User: The target is an acyl carrier protein from Actinomycetota: MTPPTIDDIRRRIAAILDIPEERAASEVELGDLVADSFRLVEMAIQIQDDYDVMFGQQDVAQLRTVGDLAELVHSRLSP

The starting nanobody, numbered sequentially rather than by an antibody scheme, is: EVQLQASGGGLVQPGGSLRLSCAASGITVGDYIMSWYRQAPGKQREVVATIINNGLAGYQDSVEGRFTISRDMAKNTVYLQMNSLKPEDTAVYFCNARRSIRIPEEYWGQGTQVTVSS

Folding the sequences together gives this model.
């Protein structure tokens, strides 16, 4: 029952986007991987369901990279 | 009982603007995936804009930059601000609420007609 690491979450993001893990390095901008705003919304929904976490409006305004999203998810995991 | 009441449609010239409203009762719009769909004559209903619990919004490519989905939590209402309207935006617009991708809880409002014509 080990909590997911930031890298675990990064790999899950790649899986949701249906891309190789190598393309989803932490510094990669989400906008380079997902140009369609509907796809971005769908990813956000899936992430929240997968990890049972909730993001607020303030949280999403700061997101730019794969790493930013993975860190946000990690910070919201239940103890 | 859940009800979604869509309003604000009308006849407008190309380049004009309209704001659609979807007043919800029986649910809290902030807890749901809220969408606007539209259906033009002879076409299938299509999603136009979606806003989710955290405020993230997505748009169909043809309306991105022209339409804005928003919410007023105090009024439990979702809006669609439609700017730079084109004849191809002519359709009946519907408000939709869903709980999540996996839970089959979905509600539809009645449509409101938007006509963009000279």
């Amino acid at each position: 029952m080990t909590p997911p690491t930031i890298d675990d979450i990064r790999r899950r993001i790649a899986a949701i986007l249906d891309i190789p893990e190598e393309r989803a390095a932490s510094e990669v901008e989400l906008g380079d991987l997902v140009a369609d705003s509907f796809r971005l919304v769908e990813m956000a929904i899936q992430i929240q369901d997968d990890y049972d976490v909730m993001f607020g409006q303030q949280d999403v305004a700061q997101l730019r990279t794969v790493g930013d999203l993975a860190e946000l998810v990690h910070s919201r995991l239940s103890p | 009982e859940v009800q979604l009441q869509a309003s604000g449609g009308g006849l407008v010239q190309p380049g004009g603007s309209l704001r659609l409203s979807c007043a919800a009762s029986g649910i809290t719009v902030g807890d749901y995936i809220m969408s606007w769909y539209r259906q033009a004559p002879g076409k299938q209903r299509e999603v136009v804009a979606t806003i989710i619990n955290n405020g993230l919004a997505g748009y169909q490519d043809s309306v991105e930059g022209r339409f804005t989905i928003s919410r007023d939590m105090a009024k439990n209402t979702v809006y669609l601000q439609m700017n730079s309207l084109k004849p191809e935006d002519t359709a009946v617009y519907f408000c939709n609420a869903r709980r999540s991708i996996r839970i089959p809880e979905e509600y539809w409002g009645q449509g409101t007609q938007v006509t963009v014509s000279s």

Model: All the structures and binding effects discussed here are computed predictions, not measurements.

User: Round 1. True or false: mutating glycine 58 to tryptophan in CDR2 weakens the nanobody's predicted binding.

Model: True, it becomes far weaker. Gly58 only grazes the target's Ser37, Phe38 and Val41, and with tryptophan there is no reliable pose. The large ring probably has no room. The starting design remains the incumbent.

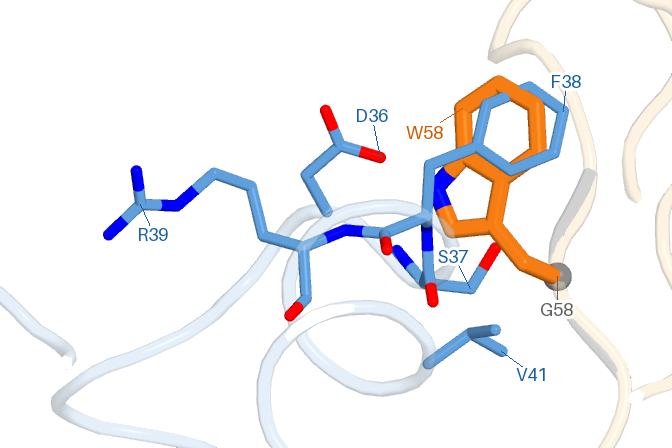
Glycine 58 (gray) to tryptophan (orange), overlaid on the earlier pose, with target residues including Ser37, Phe38 and Val41 in blue. Each close-up shows one of several predicted models, with close polar atoms joined by dashes; some don't hold up in repeat predictions, and the text doesn't count them.

User: In round 2, does isoleucine 52 to valine, also in CDR2, help or hurt?

Model: It hurts predicted binding. Ile52 rests against the target's Val41 and Ile45, whereas the valine variant cannot be placed with confidence. This hydrophobic helix face may need isoleucine's extra reach, and Ile52 stays.

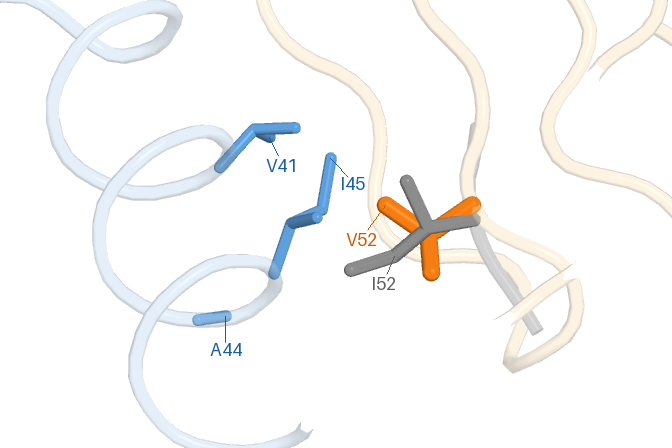
Isoleucine 52 to valine, beside target Val41, Ala44 and Ile45.

User: Is round 3, leucine 56 to methionine in CDR2, neutral as far as binding goes?

Model: Yes, it is predicted to be neutral. Leu56 touches the target's Leu40 and Val41, and methionine keeps both while reaching Ala44 and Val60. The wider contact brings no clear benefit, so the incumbent stands.

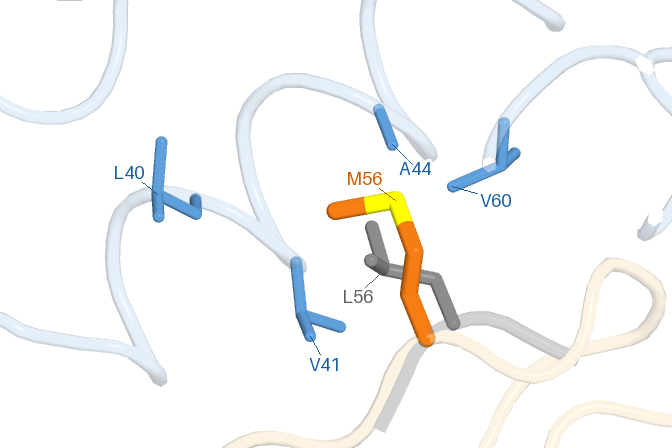
Leucine 56 to methionine, with target Leu40, Val41, Ala44 and Val60.

User: Round 4 pairs tyrosine 59 to phenylalanine in CDR2 with isoleucine 101 to threonine in CDR3. True or false: binding weakens.

Model: False, predicted binding strengthens, and both mutations enter the incumbent. Either ring at position 59 keeps a backbone hydrogen bond to target Ser37. Ile101 lies against target Ile45, while Thr101 instead hydrogen-bonds to target Asp49 through both side chain and backbone. The binder's Asn53 also gains a bond to the backbone of target Phe55. A hydroxyl suits a carboxylate partner, but this round alone cannot divide the credit.

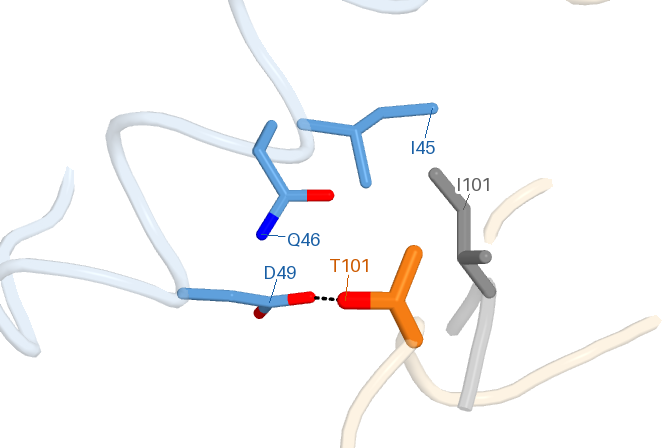
Isoleucine 101 to threonine, with target Ile45, Gln46 and Asp49.

User: Does round 5, asparagine 54 to aspartate in CDR2, help or hurt?

Model: It helps greatly in the predictions, and Asp54 joins the incumbent. Asn54 hydrogen-bonds to the target's Gln48 and touches its Gly56 and Val60. Aspartate sits against target Gly56 and Gln57, bonding to the Gln57 backbone and also to that residue through its own backbone. The binder's Thr50, Ile52 and Leu56 gain contact with target Phe38, Val41 and Gln57, respectively. Anchoring this target loop seems to seat CDR2 better as a whole.

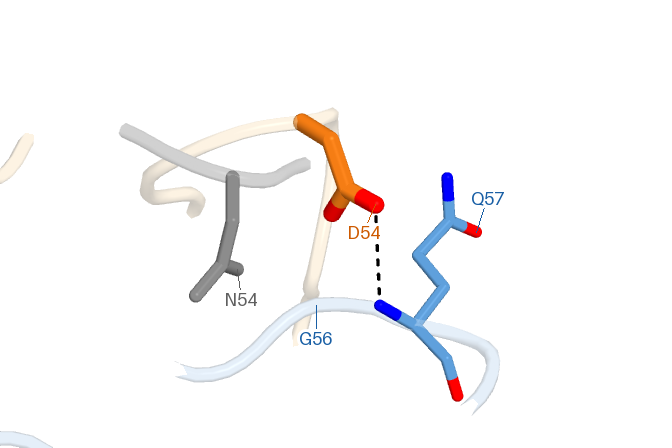
Asparagine 54 to aspartate, with the old binder overlaid on the new pose near target Gly56 and Gln57.

User: Is leucine 56 to asparagine, in round 6, a neutral change?

Model: No, it is predicted to be very detrimental. Leu56 lies against the target's Val41, Gln57 and Val60. Asparagine keeps only Val60 and adds a hydrogen bond to the backbone of target Gly56, while the binder's Ile52 and Asn53 both lose contacts. The new bond apparently cannot replace hydrophobic packing.

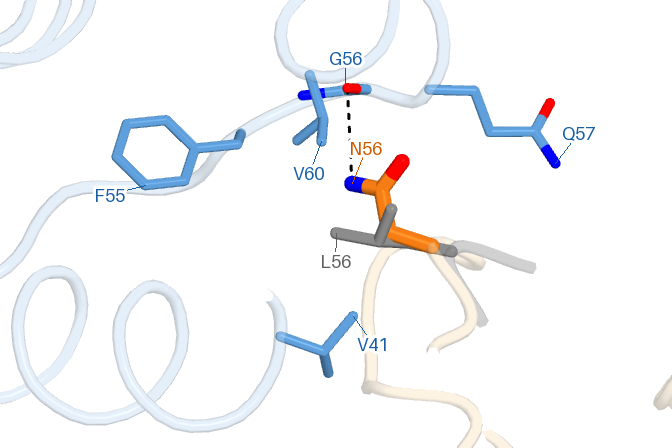
Leucine 56 to asparagine, with target Val41, Gly56, Gln57 and Val60.

User: Round 7. True or false: isoleucine 52 to serine makes a weaker binder.

Model: True, modelled binding is much weaker. Serine retains target Ile45 but loses Val41, and the neighbouring binder residue Asn53 lets go of target Gln48, Met54 and Phe55. Together with the valine result, this suggests that isoleucine's nonpolar bulk helps hold CDR2 in place.

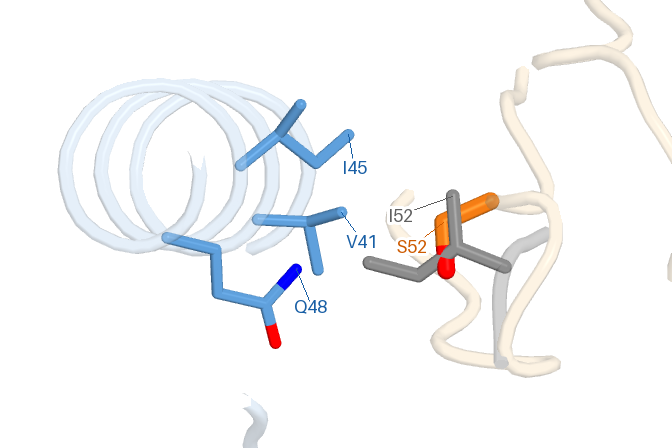
Isoleucine 52 to serine, with target Val41, Ile45 and Gln48.

User: In round 8, does leucine 56 to isoleucine help or hurt?

Model: Neither, as computed binding barely moves. Isoleucine keeps the target's Gln57 and Val60 and trades its Val41 for Phe55 and Gly56, while binder Asp61 stops packing against target Asp36. The position appears to tolerate different hydrophobic shapes. The incumbent keeps leucine.

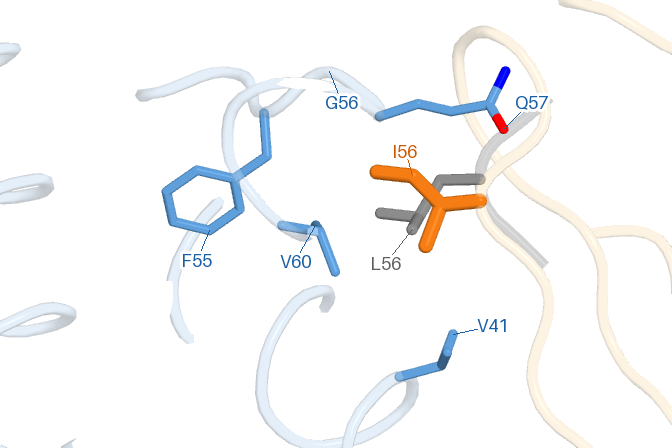
Leucine 56 to isoleucine, with target Val41, Phe55, Gly56, Gln57 and Val60.

User: Round 9 returns phenylalanine 59 to tyrosine. Is that neutral?

Model: Yes, the prediction is neutral, and Phe59 stays. Both residues use their backbone to hydrogen-bond with target Ser37 and Phe38, so the hydroxyl seems unimportant. That points to Thr101 as the likely source of the gain in round 4.

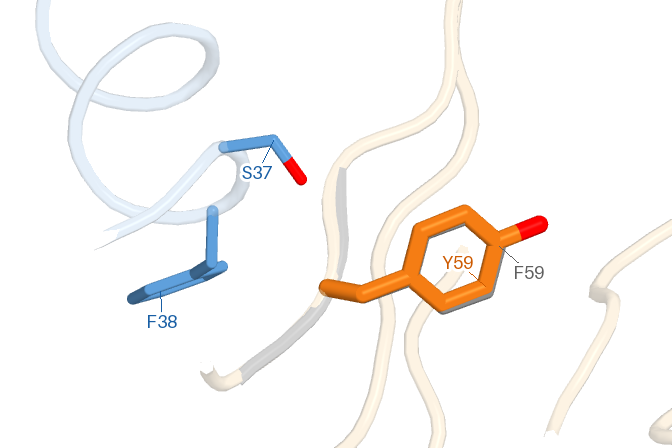
Phenylalanine 59 to tyrosine, beside target Ser37 and Phe38.

User: Round 10. True or false: aspartate 54 to serine weakens binding.

Model: True, predicted binding falls sharply. Serine touches target Phe55 and Gly56 but lacks aspartate's hydrogen bonds to Gln57. The packing that binder Thr50, Ile52 and Leu56 gain in round 5 also disappears, with Thr50 moving to target Val41. Serine may be too short to secure the loop.

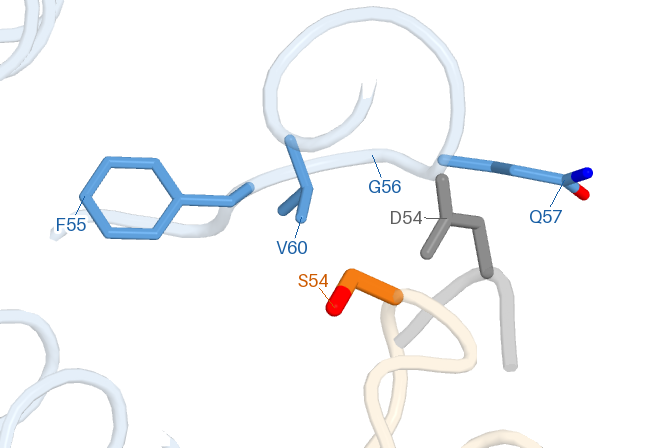
Aspartate 54 to serine, with the old binder overlaid on the new pose near target Phe55, Gly56 and Gln57.

User: Round 11 combines asparagine 53 to alanine in CDR2 with arginine 98 to histidine in CDR3. Does the pair help or hurt?

Model: It hurts predicted binding badly. Asn53 hydrogen-bonds to the target's Gln48 and Phe55 backbone and touches its Met54, while alanine, in a shifted pose, meets Gln57 and Val60 instead. Arg98 forms a salt bridge with target Glu42, but histidine finds no lasting partner. Binder Asp54 also loses part of its hold, though binder Ser100 gains a bond to target Asp49. Either mutation, or both, could be responsible.

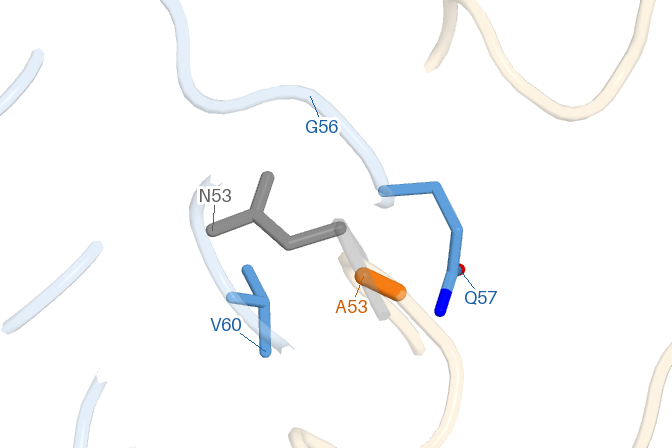
Asparagine 53 to alanine, with the old binder overlaid on the new pose near target Gly56, Gln57 and Val60.

User: Is round 12, aspartate 54 to asparagine plus phenylalanine 59 to tyrosine, neutral for binding?

Model: No, it is computed to be highly detrimental. Asn54 touches target Gly56 and Val60 without the bonds to Gln57. Tyr59 keeps the backbone bond to target Ser37 but not the one to Phe38, and binder Ile52 and Leu56 lose some of their former contacts. Since tyrosine alone is neutral in round 9, losing aspartate is the likely cause.

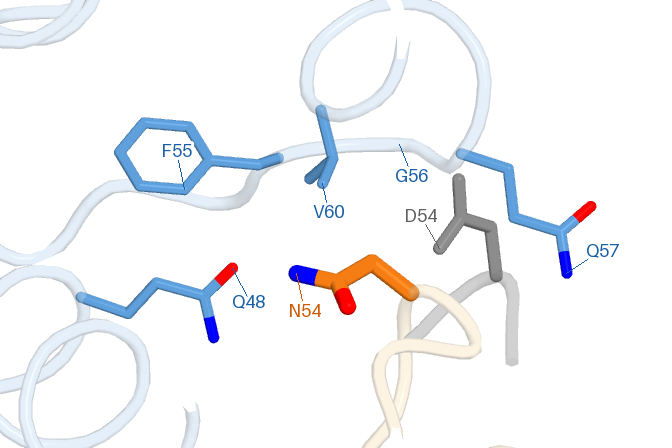
Aspartate 54 to asparagine, with the old binder overlaid on the new pose near target Gly56, Gln57 and Val60.

User: Round 13. True or false: phenylalanine 59 to aspartate gives a weaker binder.

Model: True, it is expected to be far weaker. The backbone bond to target Ser37 survives, but the one to Phe38 goes. The binder's Asp61 and Glu64 lose their hydrogen bonds to target Asp36 and Ser37, although its Gln60 gains contact with target Phe38. An aromatic ring may support this stretch of backbone, and extra negative charge near target Asp36 may be unwelcome.

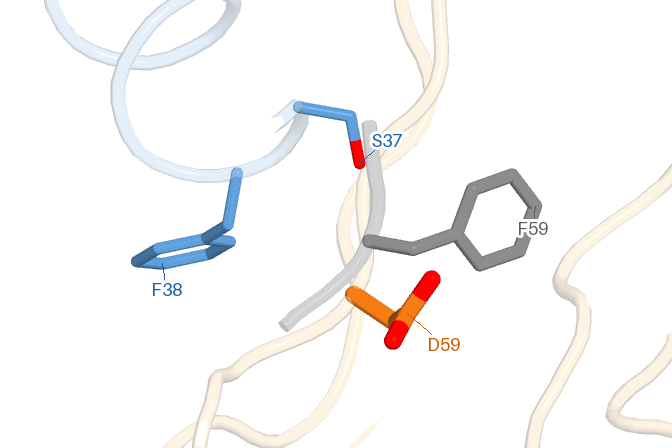
Phenylalanine 59 to aspartate, beside target Ser37 and Phe38.

User: Does asparagine 53 to histidine help or hurt in round 14?

Model: It hurts, with a large predicted loss. Histidine still touches target Met54 but makes neither of asparagine's hydrogen bonds, to Gln48 and the Phe55 backbone. Next door, binder Asp54 loses its bonds to target Gln57. The ring probably cannot reproduce the small amide's geometry.

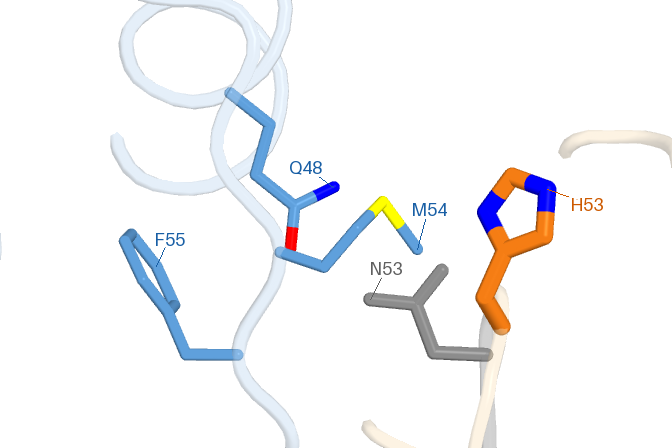
Asparagine 53 to histidine, with target Gln48, Met54 and Phe55.

User: Round 15 makes aspartate 54 to asparagine and leucine 56 to methionine together. Is the combination neutral?

Model: No, modelled binding is much worse. Asn54 rests on target Phe55, Gly56 and Val60, again without bonding to Gln57. Met56 reaches the same target residues as in round 3, and binder Phe59 and Asp61 lose backbone bonds to target Phe38 and Asp36. Methionine is neutral in that earlier setting, so suspicion falls mainly on position 54.

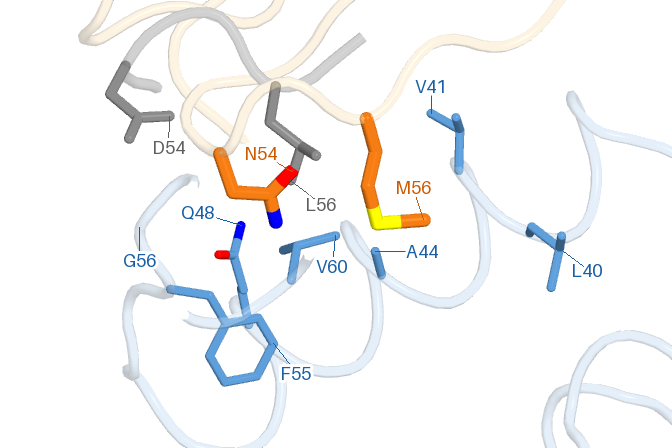
Leucine 56 to methionine and aspartate 54 to asparagine, with target residues including Leu40, Val41, Phe55 and Val60.

User: Round 16. True or false: glycine 58 to threonine weakens binding.

Model: True, and by a wide predicted margin. Where glycine lightly brushes target Ser37, Phe38 and Val41, threonine leaves no trustworthy pose to inspect. With tryptophan also failing, the likely explanation is that even a modest side chain crowds this spot.

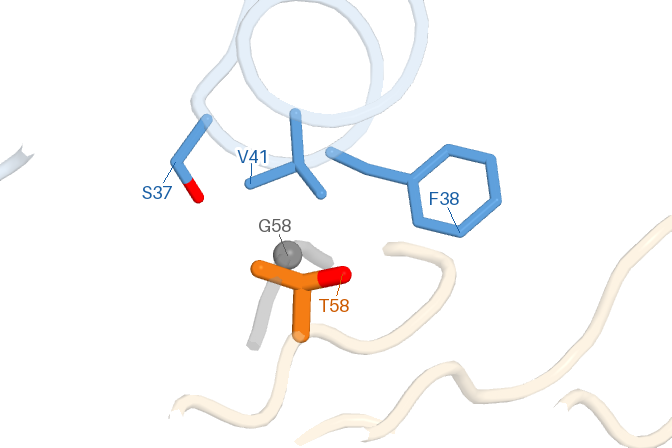
Glycine 58 to threonine, with target Ser37, Phe38 and Val41.

User: In round 17, does aspartate 54 to tryptophan help or hurt?

Model: It hurts computed binding severely. Tryptophan spreads over the target's Ala44, Gln48, Phe55, Val60 and Leu69 and hydrogen-bonds to Gln48, while binder Arg71 gains a bond to target Gln57. Yet aspartate's own bonds to Gln57 vanish, along with the CDR2 packing gained in round 5. That specific arrangement seems to matter more than broad contact.

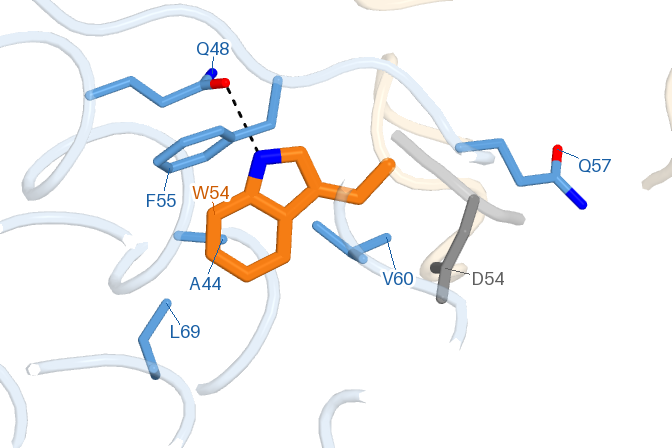
Aspartate 54 to tryptophan, with the old binder overlaid on the new pose near target Ala44, Gln48, Phe55, Gln57, Val60 and Leu69.

User: Is round 18, asparagine 53 to arginine, a neutral change?

Model: No, it is predicted to be strongly detrimental. Like histidine, arginine keeps contact with target Met54 but loses the bonds to Gln48 and Phe55, and binder Asp54 again stops bonding to target Gln57. Arginine has hydrogen-bond donors to spare, but is probably too long to place them here.

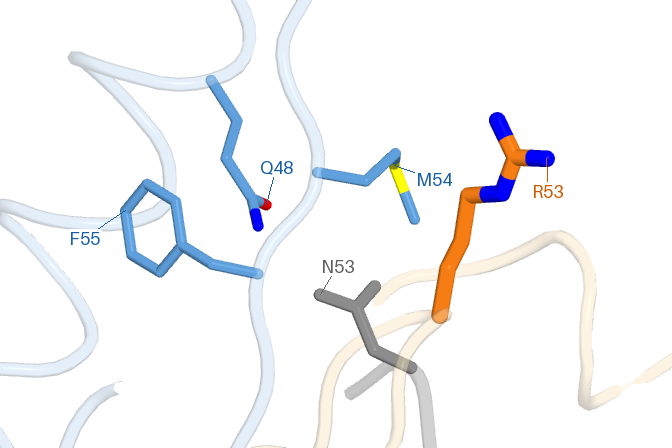
Asparagine 53 to arginine, with target Gln48, Met54 and Phe55.

User: Which design comes out best overall?

Model: The incumbent from round 5 does, with far better predicted binding than the start. It carries asparagine 54 to aspartate, tyrosine 59 to phenylalanine and isoleucine 101 to threonine.

Its sequence is: EVQLQASGGGLVQPGGSLRLSCAASGITVGDYIMSWYRQAPGKQREVVATIINDGLAGFQDSVEGRFTISRDMAKNTVYLQMNSLKPEDTAVYFCNARRSTRIPEEYWGQGTQVTVSS

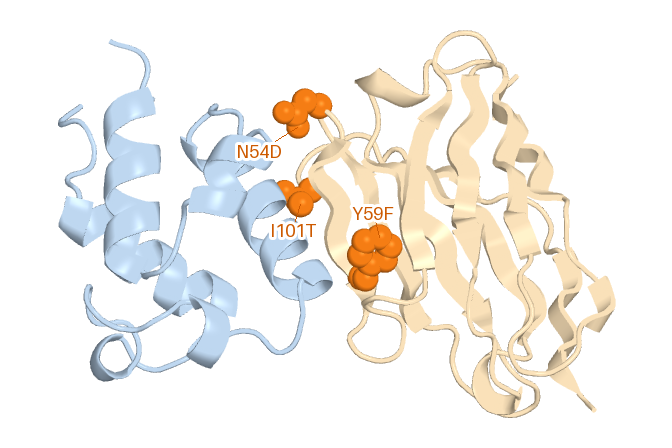
The final complex, with the target pale blue, the binder pale orange and the side chains that differ from the start as orange spheres.

User: What does this target want from a binder?

Model: The predictions favor a CDR2 that combines hydrophobic packing on the target's Val41, Ile45 and Val60 with precise hydrogen bonds to its Gln48, Phe55 and Gln57. On the binder, that means isoleucine at 52, asparagine at 53, aspartate at 54 and a hydrophobic residue such as leucine or isoleucine at 56. Near target Ser37 and Phe38, they favor glycine at binder position 58 and phenylalanine or tyrosine at 59. In CDR3, Thr101 appears to suit target Gln46 and Asp49, and Arg98 pairs with target Glu42, though its contribution is never tested alone.

The changes to avoid, by these predictions, are added bulk at 58, a smaller residue at 52, a polar amide at 56, an acid at 59, and replacements at 53 or 54 that give up their hydrogen bonds, even when the new side chain touches more of the target.